Side-chain choices for a minibinder against a Rhodobacterales exonuclease domain-containing protein

The starting design is an 88-residue helical minibinder that lays its second helix across the target, an exonuclease domain-containing protein from Rhodobacterales. Every structure and binding verdict here comes from computation, not from experiment.

Target sequence: MIQPVFIDFEASSLSPVSWPIEAGLAWLDERKVVVESRLIRPRPEWPEDDWNPASEEVHGISRSDLDDAATADDVASWLWETVAGRQLVSDAPEFDQRWLDRLLDRSGPQIDDFDRVVWQAFSDCGEVKAGRLHRVYEKRMNRPIRHRAGDDAACLCHAWLAGVGK

Starting binder: MTENTRRYRRKYNRFAEELEKLIKAYNEVEPGTDEFIEVVFALYKLAHAVQRAIEEIEMIGFEDDEMERIHEELEALFRIAVKLIKAA

Predicted complex (target, then binder):
Amino acid sequence: MIQPVFIDFEASSLSPVSWPIEAGLAWLDERKVVVESRLIRPRPEWPEDDWNPASEEVHGISRSDLDDAATADDVASWLWETVAGRQLVSDAPEFDQRWLDRLLDRSGPQIDDFDRVVWQAFSDCGEVKAGRLHRVYEKRMNRPIRHRAGDDAACLCHAWLAGVGK
Amino acid sequence: MTENTRRYRRKYNRFAEELEKLIKAYNEVEPGTDEFIEVVFALYKLAHAVQRAIEEIEMIGFEDDEMERIHEELEALFRIAVKLIKAA
Repeated sequence: MIQPVFIDFEASSLSPVSWPIEAGLAWLDERKVVVESRLIRPRPEWPEDDWNPASEEVHGISRSDLDDAATADDVASWLWETVAGRQLVSDAPEFDQRWLDRLLDRSGPQIDDFDRVVWQAFSDCGEVKAGRLHRVYEKRMNRPIRHRAGDDAACLCHAWLAGVGK
Repeated sequence: MTENTRRYRRKYNRFAEELEKLIKAYNEVEPGTDEFIEVVFALYKLAHAVQRAIEEIEMIGFEDDEMERIHEELEALFRIAVKLIKAA
């Protein structure tokens, strides 16, 4: 069974020039969901004025919350070391890939789509396929969305665990 | 109408068409069959895509009154899909 790392970002906006403000990672350590997250002090070259109040209302992170956050370089190092070459998975890979690349200041590893990964992992056994997939999606529907990167990544990981079973 | 509003109106139209097809299949296919299971999974995938679109609109903000109407309509689609899933 592939052991993915679930990733989520919060960002300044959804514009093409948006930048990441929080990174969240979640994965299974045996049967326990592990969650780590970091706010991100923006790089000086990121456009400061790309701050959408609608996005802020969703994630609840103020611009000033970032003033004391870890530097983007420190967060990039933490992310790289924590992922440790494992498969990255998100439910919005088109957006998360952009923010990952900006955080790393280069093209990062490819982020795979949650639905595709779950379907591939739990659909070819010929048995219990429906049961495993049902548990994944039911678990996901029943967890509240918190709009913080760590919590949202953890939601995906809990859904994955439900599919894995036991 | 903004470019984002046109994009999400097109997404809504695709989702509504797909939901209509899935409702028909849901009512016609025998529960407990492999065919019914596939309909239920298609409903899960649709609910996910609809929820994602709702969240994207919330992150963008309501650029015009039409976007707010699309958001409300997407929420209604989501509720229908979830209701069918829970009844299965």

At one end of the interface, binder Phe41 rests against target Trp119, Ala130 and Leu133. Binder Tyr44 and His48 both lean on target Tyr137 and hydrogen-bond to target His134 and Arg140, respectively. At the far end, binder Glu56, Met59 and Ile60 gather around target Leu14. Each round mutates the best design so far and is judged against it.

Round 1. What does Ile37Met/His48Tyr do? Prediction: The variant scores far below the start. Binder Ile37 only grazes target Ala130, whereas His48 meets target Tyr137 and Arg140. The mutant has no reliable placement. Tyrosine's hydroxyl may fit poorly at 48, but either mutation could be responsible.

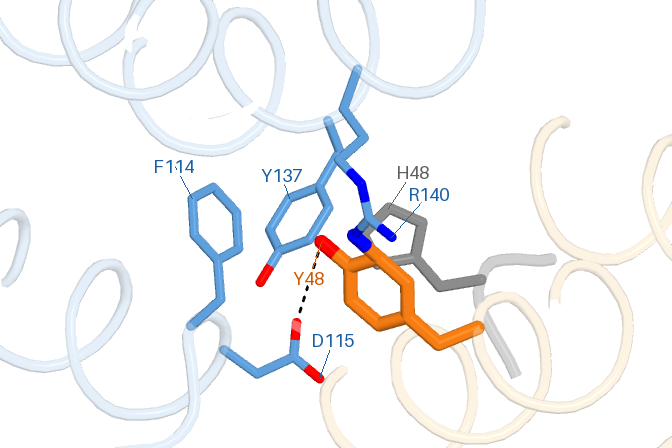
His48Tyr beside target Asp115, Tyr137 and Arg140, with the old side chain gray, the new one orange and target residues blue. Throughout, dashed lines are the polar contacts of just the one model drawn; a bond that most other predictions lack is treated as absent in the text.

Round 2. How does Lys45Gln fare? Prediction: It is less likely to bind than the start, by the model. The mutation removes a positive charge from helix 2 and leaves the binding position uncertain. Binder Lys45 has no consistent partner in this design, so contacts do not explain the drop.

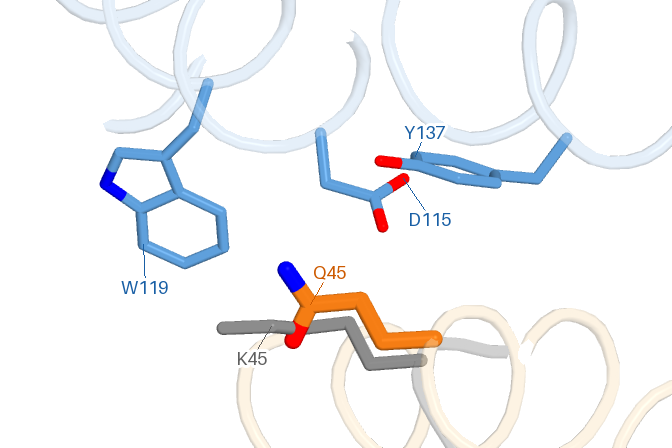
Lys45Gln near target Asp115, Trp119 and Tyr137.

Round 3. What about His48Arg/Arg52Asn/Glu58Met? Prediction: This trio scores far below the start. It replaces the binder's His48 ring, the Arg52 side chain that hydrogen-bonds to target Asp91's backbone, and the peripheral Glu58. No convincing complex emerges. An arginine beside target Arg140 may be repelled, though that effect is not isolated.

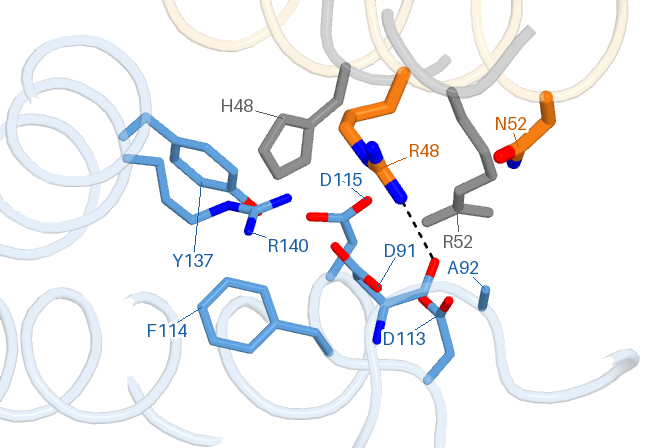
His48Arg/Arg52Asn with target Asp91, Ala92, Tyr137 and Arg140.

Round 4. What happens with Phe41Val? Prediction: The model makes binding much less likely. Binder Phe41 spans target Trp119, Ala130 and Leu133, and the valine variant cannot be placed with confidence. With the rest of the interface as it stands, the binder may depend on that large ring.

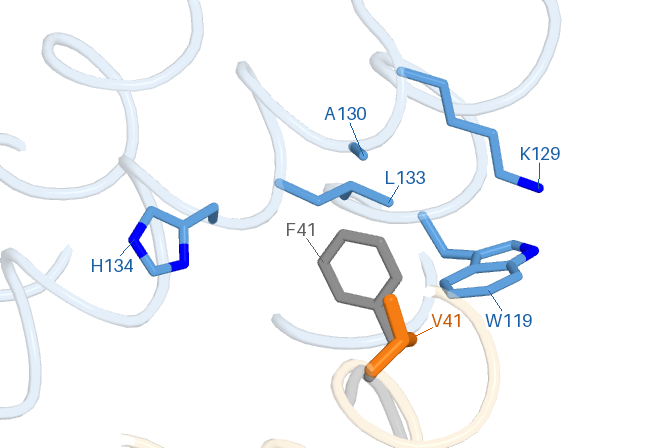
Phe41Val, laid onto the earlier design's pose, near target Trp119, Ala130 and Leu133.

Round 5. And Phe41Arg? Prediction: It scores far below the start, which remains the best design so far. Again the model finds no dependable arrangement. Arginine is long, but its charge probably suits the nonpolar patch around target Trp119 and Leu133 poorly.

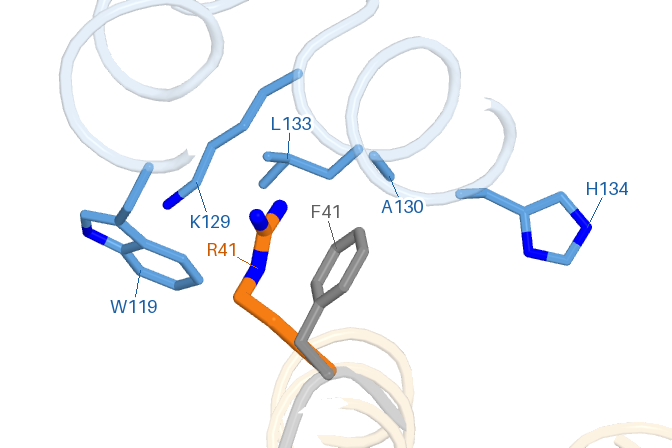
Phe41Arg, overlaid on the earlier design's pose, with target Trp119, Ala130 and Leu133.

Round 6. What comes of His48Phe/Glu58Leu? Prediction: The pair scores far above the start and is carried forward. Binder Phe48 gives up histidine's hydrogen bond but still lies against target Tyr137 and Arg140, and adds target Met141. Nearby, binder Phe41 reaches target Tyr137 and binder Tyr44 reaches target Glu138, although binder Arg52 nears the like-charged target Arg140. Binder Leu58, like the glutamate before it, only brushes target Ala54 and Val58. Better nonpolar packing at 48 is a plausible explanation, but the two mutations are not tested separately.

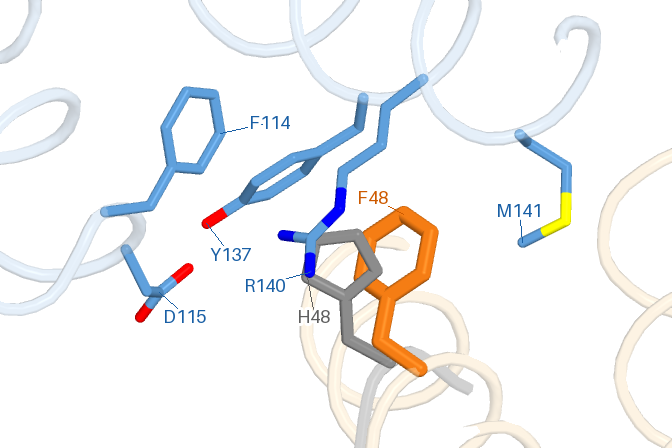
His48Phe among target Tyr137, Arg140 and Met141.

Round 7. Does Lys83Ser change anything? Prediction: The variant is more likely to bind, by the model, and becomes the best design so far. Neither side chain at this position on binder helix 3 keeps contact with the target, so the interface offers no explanation.

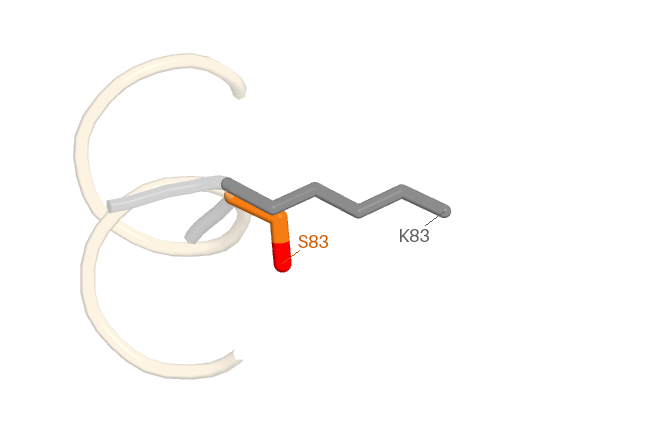
Lys83Ser, with no target residue close enough to draw.

Round 8. Where does Phe41Ile/Phe48Gln land? Prediction: It scores far below the best design so far. Both binder rings touch target Tyr137, and together they cover a stretch from target Trp119 to Met141. Without them, the binder has no clear docking position. Losing so much packing surface at once is the likely cost.

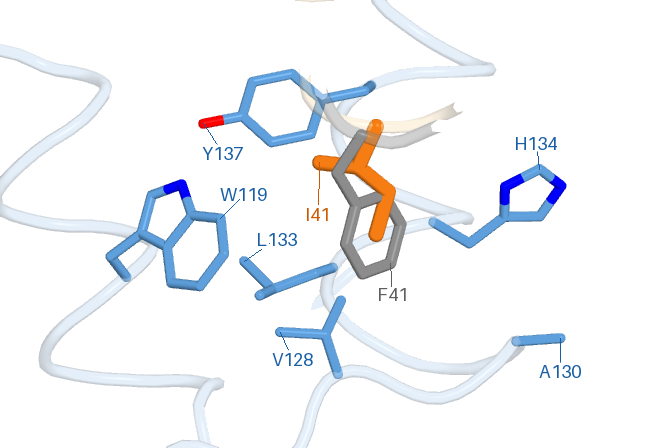
Phe41Ile near target Trp119, Leu133, His134 and Tyr137.

Round 9. How does Phe41Val/Lys45Gln/Glu55Lys compare? Prediction: It scores above the best design so far, and all three mutations stay. Binder Val41 retains target Leu133, His134 and Tyr137 but loses target Trp119 and Ala130. Binder Lys45, by now salt-bridged to target Asp115, gives way to a glutamine that hydrogen-bonds to target Tyr137. Binder Lys55 stays against target His147, trades target Ile145 for Val58, and forms a salt bridge with target Glu10. Phe41Val and Lys45Gln each hurt the starting design, so context matters: the new charge pair, or binder Phe48, may compensate.

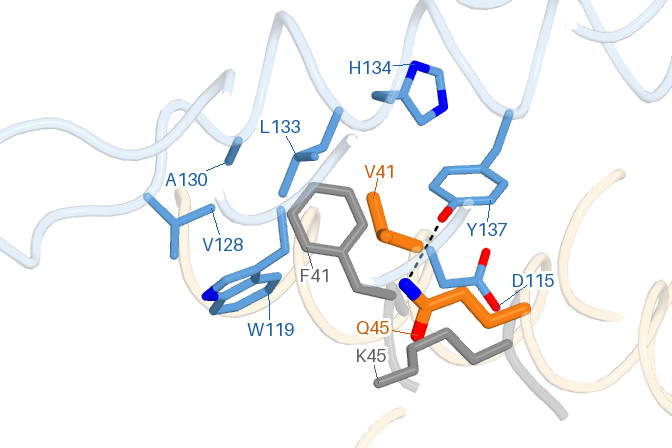
Phe41Val/Lys45Gln with target Asp115, Trp119, Leu133 and Tyr137.

Round 10. What does Gln51Tyr do? Prediction: Binding becomes far less likely, by the model, and the glutamine stays. Binder Gln51 makes only glancing contact with target Ile145, and the tyrosine variant has no trustworthy placement. There may be too little room for a rigid ring beside this target loop.

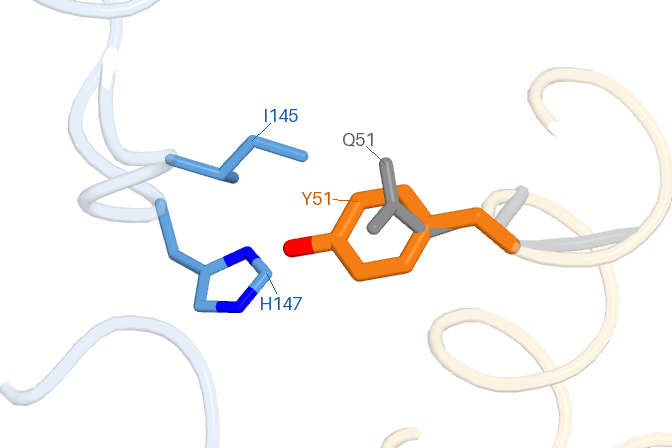
Gln51Tyr, laid onto the earlier design's pose, beside target Ile145 and His147.

Round 11. What about Ala47Phe? Prediction: It scores about level with the best design so far and is not kept. Binder Ala47 hardly reaches target Met141, while phenylalanine settles against it. The contact may add little because binder Tyr44 and Phe48 already cover that methionine.

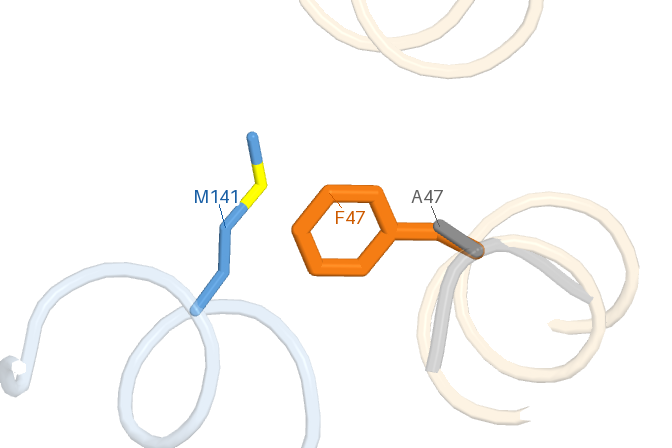
Ala47Phe next to target Met141.

Round 12. How does Glu38Leu fare? Prediction: It scores above the best design so far and takes its place. Binder Glu38 only skims target Val128 and Ala130, whereas leucine nestles against both and against target Trp119. Binder Gln45 also picks up target Asp115. Leucine probably suits this greasy patch better than a carboxylate does, and it covers target residues that binder Phe41 once touched.

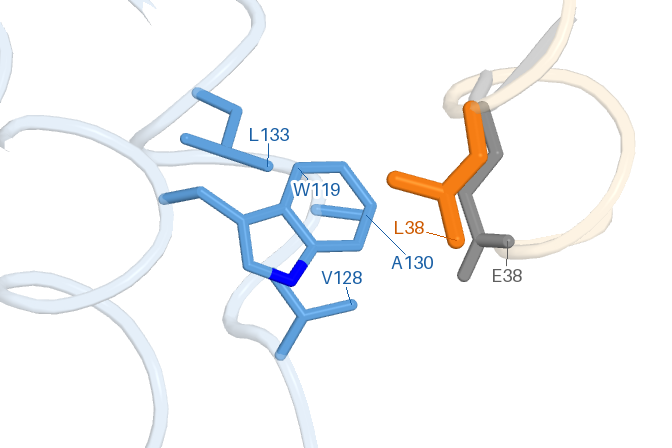
Glu38Leu with target Trp119, Val128, Ala130 and Leu133.

Round 13. What follows from Lys11Arg/Glu56Gln/Phe62Pro? Prediction: The variant is about as likely to bind, by the model, and is set aside. Binder positions 11, in helix 1, and 62, in a loop, make no lasting target contact before or after. Binder Gln56 keeps target Leu14 but loses target Phe95, while binder Arg52 shifts its packing from target Ala92 to Asp91. These changes may be minor or may cancel out.

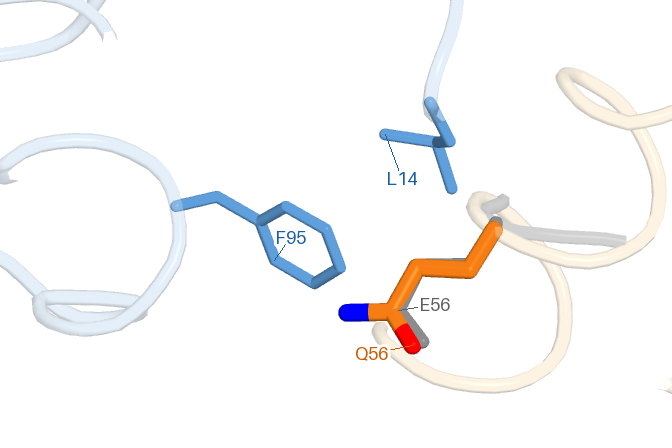
Glu56Gln near target Leu14 and Phe95.

Round 14. What happens with Val41Ser/Tyr44Phe/Lys55Leu? Prediction: This set scores far below the best design so far. Binder Ser41 touches target Trp119 in place of Leu133, His134 and Tyr137. Binder Leu55 keeps lysine's packing but cannot form its salt bridge with target Glu10, and binder Arg52 leaves target Ala92. Binder Phe44 keeps tyrosine's partners, so the mutations at 41 and 55 are the likelier causes, though neither is isolated.

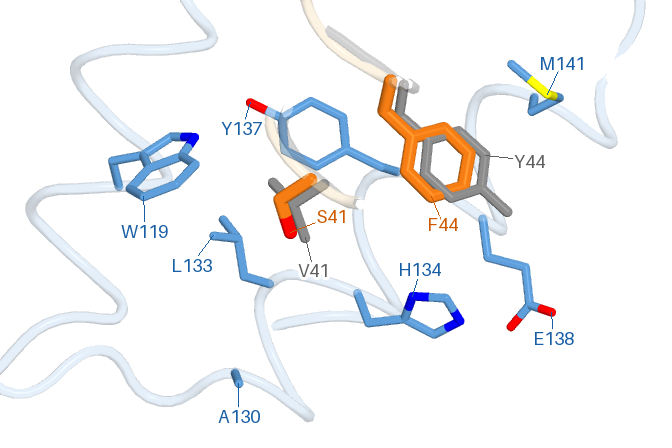
Val41Ser/Tyr44Phe with target Trp119, Leu133, Tyr137, Glu138 and Met141.

Round 15. How does Asp34Glu compare? Prediction: It scores about the same as the best design so far, so aspartate stays. Either acid rests on target Ala130. Binder Leu38 loses target Trp119 and binder Gln45 loses target Asp115, at no evident cost.

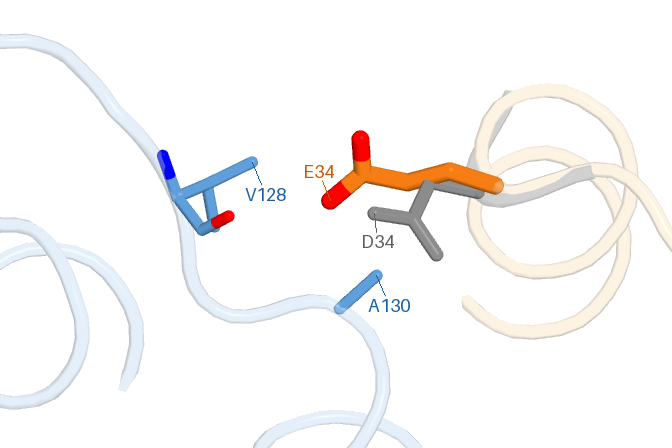
Asp34Glu beside target Val128 and Ala130.

The best design overall comes from round 12 and carries Glu38Leu/Phe41Val/Lys45Gln/His48Phe/Glu55Lys/Glu58Leu/Lys83Ser. It scores far above the start, and its interface is predicted with confidence.

Final binder: MTENTRRYRRKYNRFAEELEKLIKAYNEVEPGTDEFILVVVALYQLAFAVQRAIKEILMIGFEDDEMERIHEELEALFRIAVSLIKAA

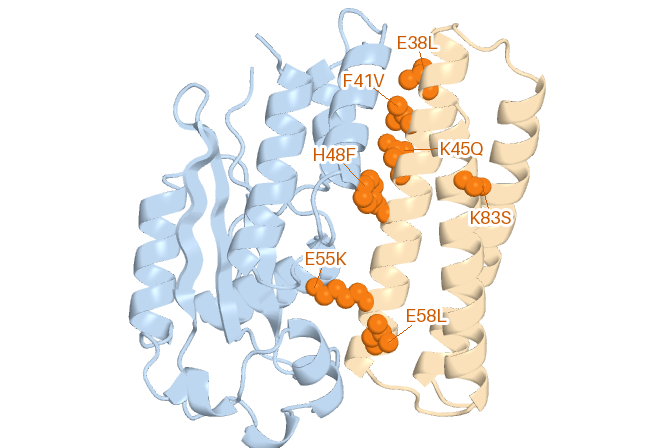
The whole final complex, with the target pale blue, the binder pale orange and side chains that differ from the start as orange spheres.

Against this target, the predictions favor one long helix with nonpolar contacts at both ends of its binding face. Binder Ile37, Leu38 and Val41 cover the patch around target Trp119, Ala130 and His134, while aromatic rings at binder 44 and 48 meet target Tyr137 and Met141. At the other end, binder Met59 and Ile60 lie against target Leu14 and make backbone hydrogen bonds to target Asn52.

Between those regions, the favored design has matched polar partners: binder Gln45 with target Tyr137, binder Arg52 with target Asp91, and binder Lys55 with target Glu10. The support for these comes from combinations, so their individual worth is uncertain.

On the binder, the predictions argue against arginine at 41 and tyrosine at 51. They also disfavor the combinations that put tyrosine, arginine or glutamine at 48, or serine at 41 alongside leucine at 55. Val41 and Gln45 are favored only in company with other mutations, so they are best used together with Phe48 and Lys55.